# Fitting a minibinder to the ribonuclease VapC

This site on ribonuclease VapC, from an Actinomycetes bacterium, posed a mixed chemical problem. Its helices and loops presented methionine, leucine and tyrosine side chains among arginines, glutamines and exposed backbone. A binder had to cover the greasy parts without burying polar groups that lacked a partner. All structures and binding effects described here were predicted by computation, and none was measured.

Target sequence: MIIYVDTSVLVTLIKRESTTDPVIAYLDDLTEDQHPLVAGQLVETEMRRVANRFGIDQMAVLPVLERINVVDHTPVDFRQAGLMQSRELGTLDALHLATALRTQASALLTFDTRLERYCVMLGLPVLDVHRPRTRPNLGAYAH

Starting minibinder, 65 residues: MSVERTEVTLESGNIFLVTIVRFDDGTVGAYLKNLNTGEFYLAEFEPEDAEEKRRQFVRRVLAAH

Here is the predicted structure of the unmutated complex.
Amino acid sequence: MIIYVDTSVLVTLIKRESTTDPVIAYLDDLTEDQHPLVAGQLVETEMRRVANRFGIDQMAVLPVLERINVVDHTPVDFRQAGLMQSRELGTLDALHLATALRTQASALLTFDTRLERYCVMLGLPVLDVHRPRTRPNLGAYAH
Amino acid sequence: MSVERTEVTLESGNIFLVTIVRFDDGTVGAYLKNLNTGEFYLAEFEPEDAEEKRRQFVRRVLAAH
């Protein structure tokens, strides 16, 4: 399963928040289960700007990028993002969604609740670090 | 919220998956994916005249293909 990870999740790994340890655990679980983590190159730009804003060493970005497969945004992604007609969807988010779709991501991992409505429209499931993945525990027990 | 999905086959041979989402706040979203090319079109309409605007959007996209 290909999982697109956006900046709202990744920045918690450079600016420590209460969500940081849950995010690390969630990403480690996905990697152990051999689910590729993907993000467009724009996440590096966004994280470095966050690091500058909060006085965080730029070197902190490198280990985060090493956890994911960083892909280029393509001319097709830019065109598709530009065609999205929505008042509330920012240009950078539109580019992320277009890239997620082009890379055939099966899900988006984000903390941005504004993206949920667009993901419903796109048929792109949203994963939440705080919500456990569906467990077949009762089903497995009943077998 | 409601989600409506249909496939539309055009005289050109293009096949579109048309998704209409009606959110609880009255917003209507439309997502049209050309299954032949992978190109897609997305629009969101605020509650005022949302259904008419959505129908016009879908018509314009399909007419261009």
């Amino acid at each position: 399963m290909i999982i697109y990870v956006d900046t709202s999740v990744l920045v918690t790994l450079i600016k420590r928040e209460s969500t940081t340890d849950p995010v690390i655990a969630y990403l480690d679980d996905l990697t152990e289960d051999q689910h590729p983590l993907v993000a467009g190159q724009l996440v590096e730009t966004e994280m470095r700007r966050v690091a500058n804003r909060f006085g965080i060493d730029q070197m902190a970005v490198l280990p985060v990028l090493e956890r994911i497969n960083v892909v280029d945004h393509t001319p097709v992604d830019f065109r598709q993002a530009g065609l999205m007609q929505s008042r509330e969807l920012g240009t950078l988010d539109a580019l992320h969604l277009a890239t997620a779709l082009r890379t055939q991501a099966s899900a988006l991992l984000t903390f941005d609740t504004r993206l949920e409505r667009y993901c419903v429209m796109l048929g792109l499931p949203v994963l939440d670090v705080h919500r456990p993945r569906t467990r077949p525990n009762l089903g497995a027990y009943a077998h | 919220m409601s989600v409506e999905r249909t496939e539309v086959t055009l005289e050109s041979g293009n096949i579109f998956l048309v998704t209409i989402v009606r959110f609880d706040d009255g917003t209507v979203g439309a997502y049209l994916k050309n299954l032949n090319t992978g190109e897609f079109y997305l629009a969101e309409f605020e509650p005022e005249d949302a259904e008419e605007k959505r129908r016009q959007f879908v018509r314009r996209v399909l007419a261009a293909h």

In the starting design, the binder's fourth strand ran alongside a target loop, with binder L42 and E44 making backbone hydrogen bonds to target Q85. The second and third strands faced the helix carrying target R117 and M121. Each step was made from, and compared with, the best design so far.

## Step 1: A30V/E39R/L42V

With A30V/E39R/L42V, predicted binding was greatly reduced, and the starting design stayed. Binder L42 had nestled against target M84, M121 and L122, binder A30 had grazed M121, and binder E39 had formed a salt bridge with target R79. The variant could not be placed reliably. Valine may have underfilled the leucine's space, and arginine may have repelled R79, but neither effect was isolated.

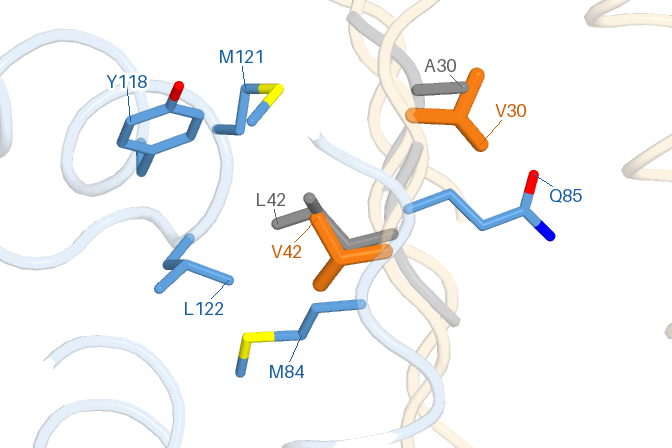
Binder L42V and A30V with target M84, Q85, M121 and L122, showing old side chains in gray, new ones in orange and target residues in blue. In every panel, a dashed line is a polar contact in that particular model; the text counts only contacts that most of the models share.

## Step 2: V21R/L42Y

V21R/L42Y was far less likely to bind, by the model, and was dropped. Binder V21 had rested on target V120 and M121, part of the hydrophobic surface that binder L42 also covered. No trustworthy complex emerged. A charge at 21 or a bulky ring at 42 could each have disrupted that nonpolar fit.

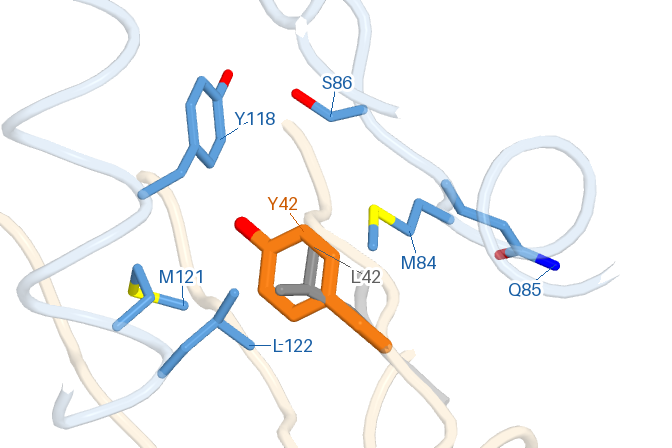
Binder L42Y among target M84, Y118, M121 and L122.

## Step 3: V21Y/T27Y/E39Q

V21Y/T27Y/E39Q left predicted binding essentially unchanged and was not kept. The binder shifted, with its Y21 against target Y118, M121 and L122 and its Y27 against target Q85 and S86. Binder R5 gained a hydrogen bond to the target V120 backbone, but the salt bridges from binder E39 to target R79 and binder D25 to target R117 disappeared. The gains and losses may have cancelled.

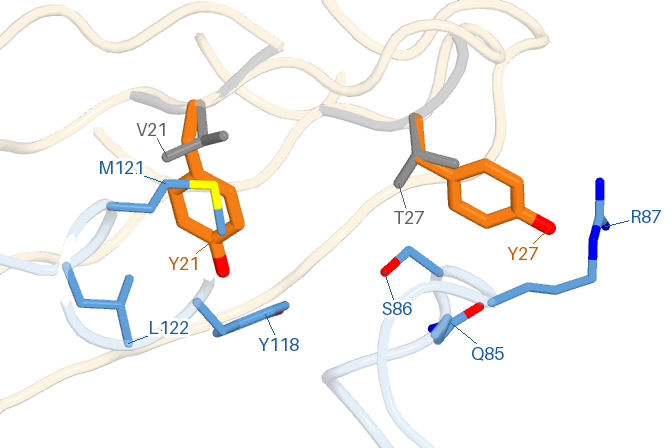
Binder V21Y and T27Y near target Q85, S86, Y118 and M121, with the old binder laid onto the new pose.

## Step 4: V21L/A43E

The V21L/A43E variant was expected to be a much weaker binder and was discarded. Binder V21 had touched target V120 and M121, and binder A43 had lain against target Q85. The variant's placement was too uncertain to show new contacts. Since position 21 had accepted tyrosine, a charged glutamate replacing the small A43 was a reasonable suspect, although leucine's different shape could also have mattered.

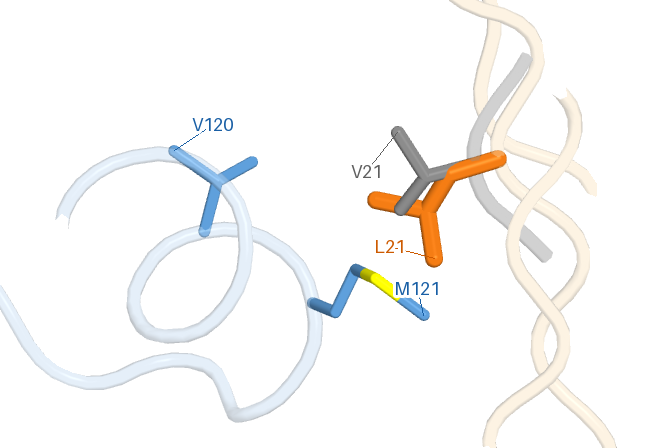
Binder V21L beside target V120 and M121.

## Step 5: M1E/E39T

M1E/E39T was about level by the score, so the starting design remained. Binder residue 1 still touched target V120, while binder T39 gave up the salt bridge to target R79 and only brushed Q80. Together with step 3, this suggested that the bridge was dispensable, as ion pairs competing with water often are.

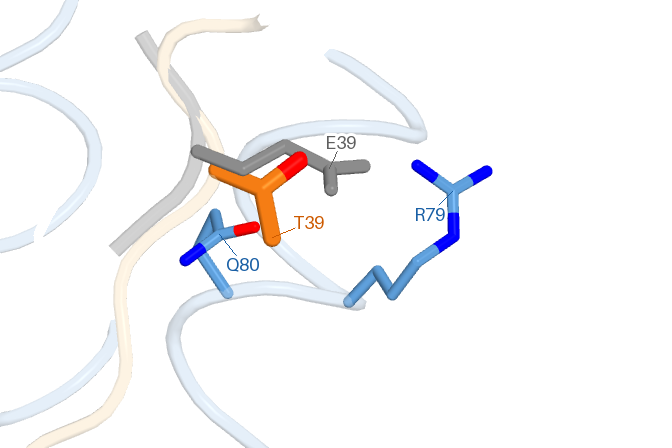
Binder E39T with target R79 and Q80.

## Step 6: I15T/K33R

I15T/K33R improved predicted binding and became the best design so far. Neither binder position, on the second and third strands respectively, held a consistent target contact before or after. The contacts therefore did not explain the gain, and both substitutions went forward without separate credit.

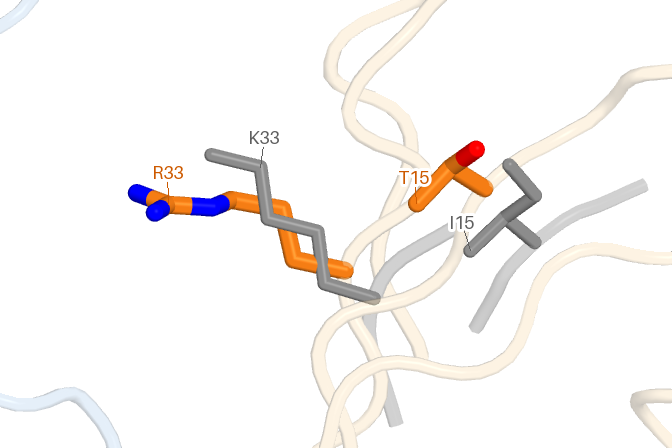
Binder K33R and I15T, with no target residue near enough to draw.

## Step 7: E44S

E44S sharply reduced predicted binding and was rejected. Binder E44 had formed a salt bridge with target R117, hydrogen-bonded to target Y118 and the R87 backbone, and leaned on S86 and Y118. Serine retained only the backbone pairing with target Q85. Binder E46 also lost its hold on target R87, while binder T27 gained a hydrogen bond to target R117.

This single substitution isolated the importance of the side chain. Glutamate probably supplied both the reach and the charge to link the target's loop and helix, which a short, neutral serine could not do.

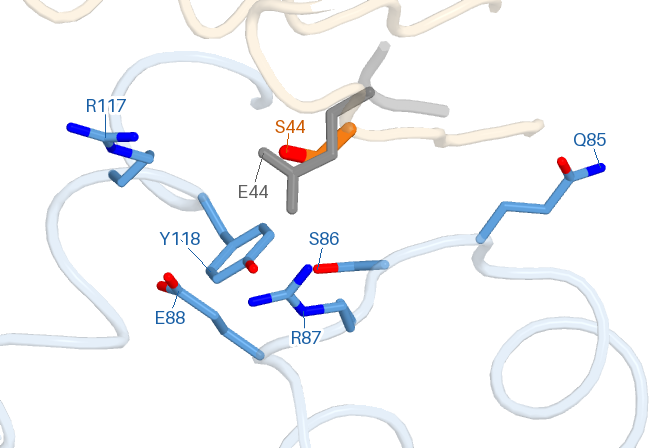
Binder E44S with target Q85, R87, R117 and Y118.

## Step 8: R5F/E44V

R5F/E44V was far inferior by the score and was set aside. Binder R5 had only skimmed the target around V120, M121 and the C-terminus, and the variant had no dependable bound arrangement. Valine cannot make glutamate's polar side-chain contacts, so the loss was consistent with step 7, though R5F may have contributed.

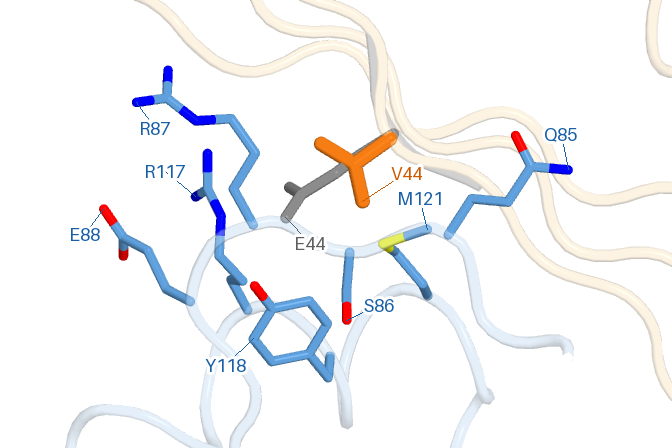
Binder E44V near target Q85, R87, R117 and Y118, with the variant laid onto the earlier design's pose.

## Step 9: F23Y

The F23Y variant was expected to be a stronger binder, and this substitution joined I15T/K33R. On the second strand, binder F23 had lain against target R117 and M121, whereas tyrosine hydrogen-bonded to R117. The binder shifted, bringing its R5 and T19 into hydrogen bonds with the target M121 backbone and its Y31 against target Y118.

Binder M1 and V21 moved off target V120, and binder D25 lost its salt bridge to target R117. The added hydroxyl apparently favored a new seating of the sheet that outweighed those losses.

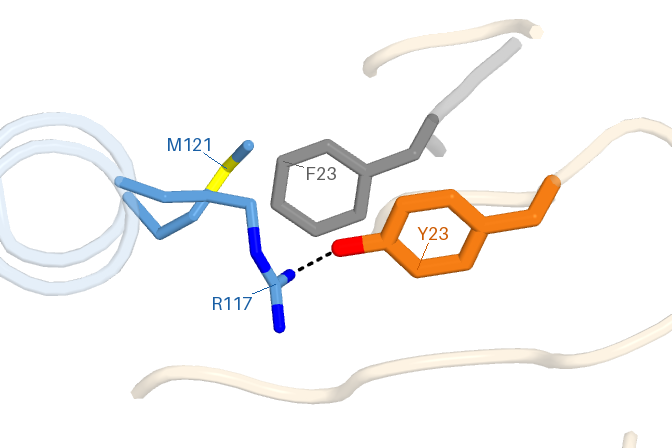
Binder F23Y beside target R117 and M121.

## Step 10: L35Q/A43H/E44Q

L35Q/A43H/E44Q made the design much less likely to bind, by the model, and was not retained. Binder Q35 lost a marginal contact with target Q104, and binder H43 added a hydrogen bond to target Q85. Binder Q44 kept the backbone pairing and bonded to target S86, but lost the glutamate's polar links to R87, R117 and Y118.

The binder also shifted, undoing the contacts its T19, Y23 and Y31 had gained in step 9. Removing the charge at 44 was a plausible cause, though it was not tested alone.

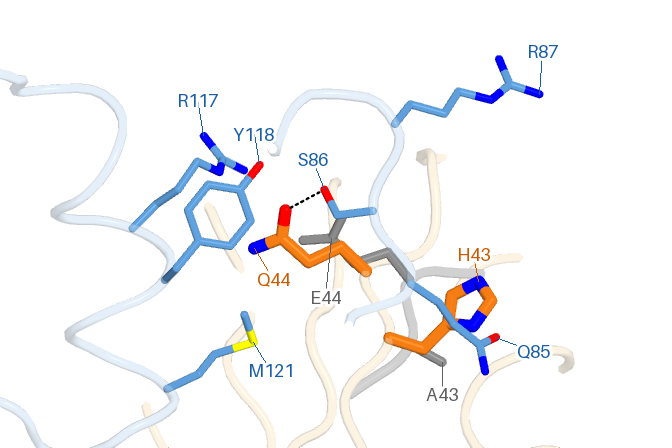
Binder E44Q and A43H with target Q85, S86, R117 and Y118.

## Step 11: R33D/E46Y

Predicted binding fell steeply with R33D/E46Y, and neither substitution was kept. In the best design so far, binder R33 now lay along target L101 and L122 and hydrogen-bonded to the backbone of L122 and G123. Aspartate, shorter and unable to donate those bonds, made no lasting contact.

Binder Y46 traded a salt bridge with target R87 for packing and a hydrogen bond to its backbone. The binder moved and again lost the step 9 contacts of its T19, Y23 and Y31. Either substitution could have been responsible.

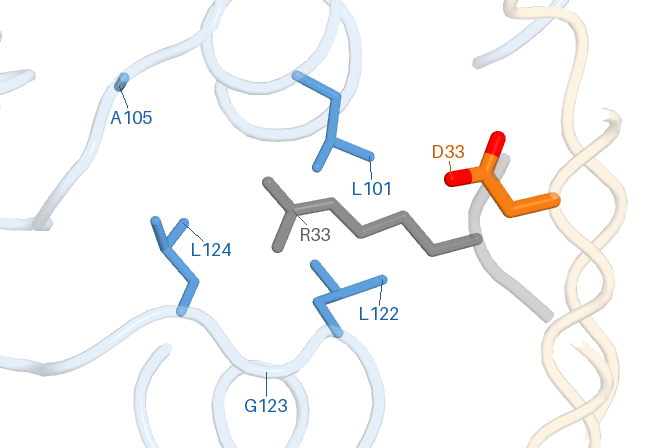
Binder R33D near target L101, L122 and G123.

## Step 12: E7R

E7R was inferior by the score and was not adopted at this step. Neither side chain at this first-strand position engaged the target consistently. The only new contact was binder E44 settling against target R87, which left the decline unexplained.

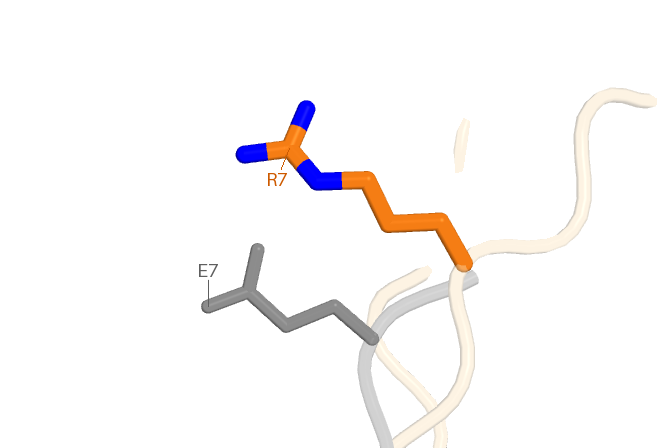
Binder E7R, with no target residue within drawing distance.

## Step 13: T6S

With T6S, predicted binding was about the same, and threonine stayed. Binder position 6, also on the first strand, had no persistent target contact in either form, so losing a methyl group plausibly mattered little. Binder E44 again came up against target R87.

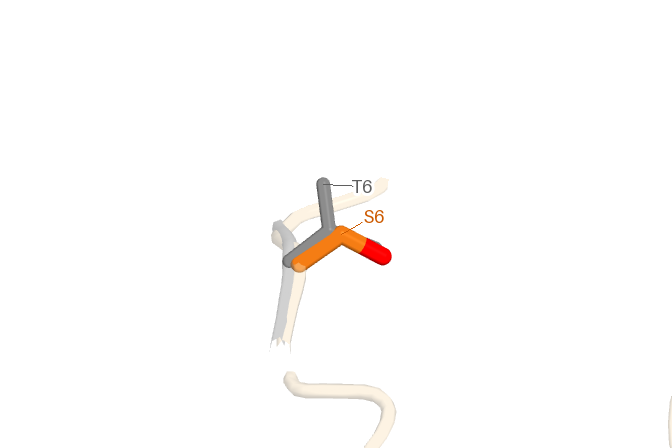
Binder T6S, with no target residue close enough to show.

## Step 14: R5D/G38A/E44Q

R5D/G38A/E44Q was expected to give a far weaker binder and was discarded. Binder R5 had hydrogen-bonded to the backbone of target V120 and M121, and binder G38 had sat at the fringe of target L101, R102 and Q104. The model found no convincing placement for the variant. Losing a hydrogen-bond donor at 5 and the charge at 44 were both plausible causes, and the role of G38A remained unknown.

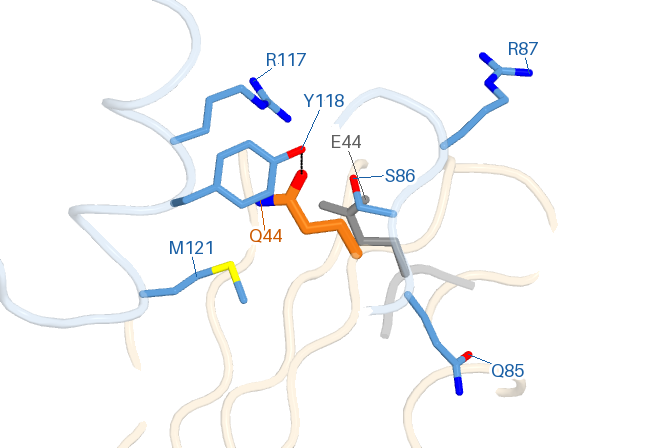
Binder E44Q among target Q85, R87, R117 and Y118.

## Step 15: E7R/G38Q/R59K

E7R/G38Q/R59K was more likely to bind, by the model, and became the best design so far. Binder Q38, on the fourth strand, reached target L101, which glycine had scarcely touched, and binder E44 added contact with target R87. Binder R7 and the helix residue K59 had no regular target partners.

The extra surface covered by Q38 offered a possible explanation, especially as E7R alone had been unfavorable. However, G38Q was never separated from R59K or from a combined effect.

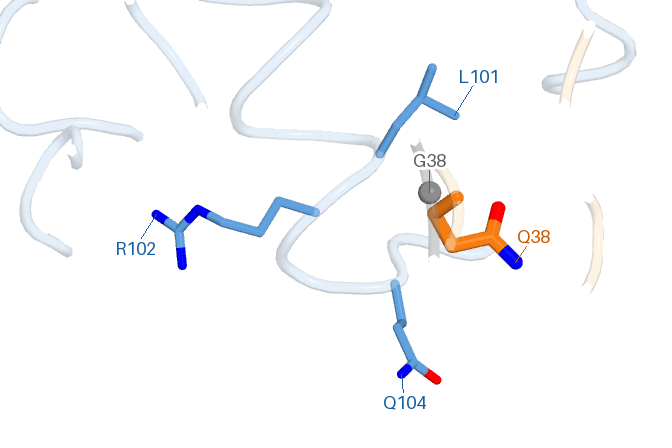
Binder G38Q beside target L101, R102 and Q104.

## Step 16: F40Y

F40Y greatly reduced predicted binding and was rejected. Like phenylalanine, binder Y40 contacted target Q80, M84, A98, L101 and L122 and kept a backbone hydrogen bond to Q80. The salt bridge from binder E39 to target R79 vanished, but steps 3 and 5 had tolerated that loss. The contacts thus explained little. Most likely, the hydroxyl paid a price for leaving water and entering a largely nonpolar pocket.

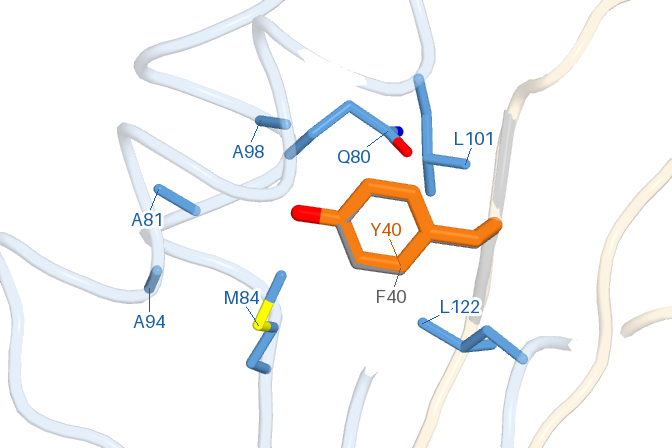
Binder F40Y among target Q80, M84, A98, L101 and L122.

## The final design

The overall best came from step 15 and carried E7R/I15T/F23Y/K33R/G38Q/R59K. It was far superior to the start by the score, and its interface was predicted with confidence.

Final sequence: MSVERTRVTLESGNTFLVTIVRYDDGTVGAYLRNLNTQEFYLAEFEPEDAEEKRRQFVKRVLAAH

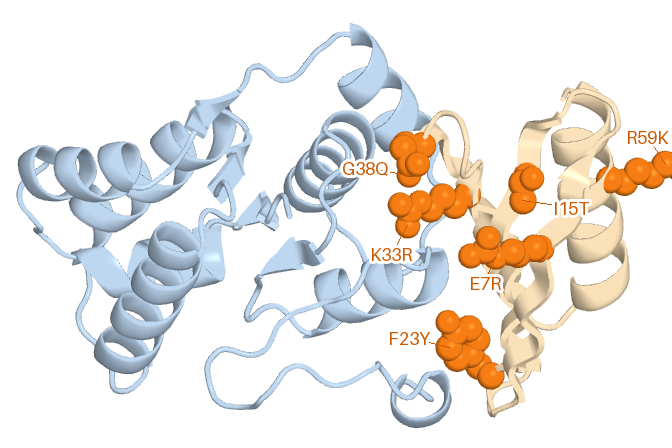
The whole final complex, with the target in pale blue, the binder in pale orange and side chains that differ from the start as orange spheres.

## What this target wanted from a binder

The predictions favored a fourth strand paired with the backbone of target Q85, carrying phenylalanine at binder position 40 for the nonpolar pocket and glutamate at 44 for target R87, R117 and Y118. Single substitutions supported both choices. Leucine at binder position 42 and alanine at 43 also appeared preferable, though they were only changed in combinations.

Across the rest of the sheet, the predictions favored tyrosine at binder position 23, hydrogen-bonded to target R117. In the final model, binder V21 and Y31 covered target M121, while binder R5, T19 and R33 bonded to the target backbone from V120 to G123. Binder Q38 met target L101, and binder D25 and E46 paired with target R87. The separate value of these contacts was not established, and the salt bridge at binder position 39 seemed optional.

The clearest things to avoid, by these predictions, were a hydroxyl on the ring at binder position 40 and a short, neutral side chain at 44. Combined substitutions also cautioned against glutamine or valine at 44, resizing 42, placing a charge at 21 or 43, and turning the arginines at 5 or 33 into acids.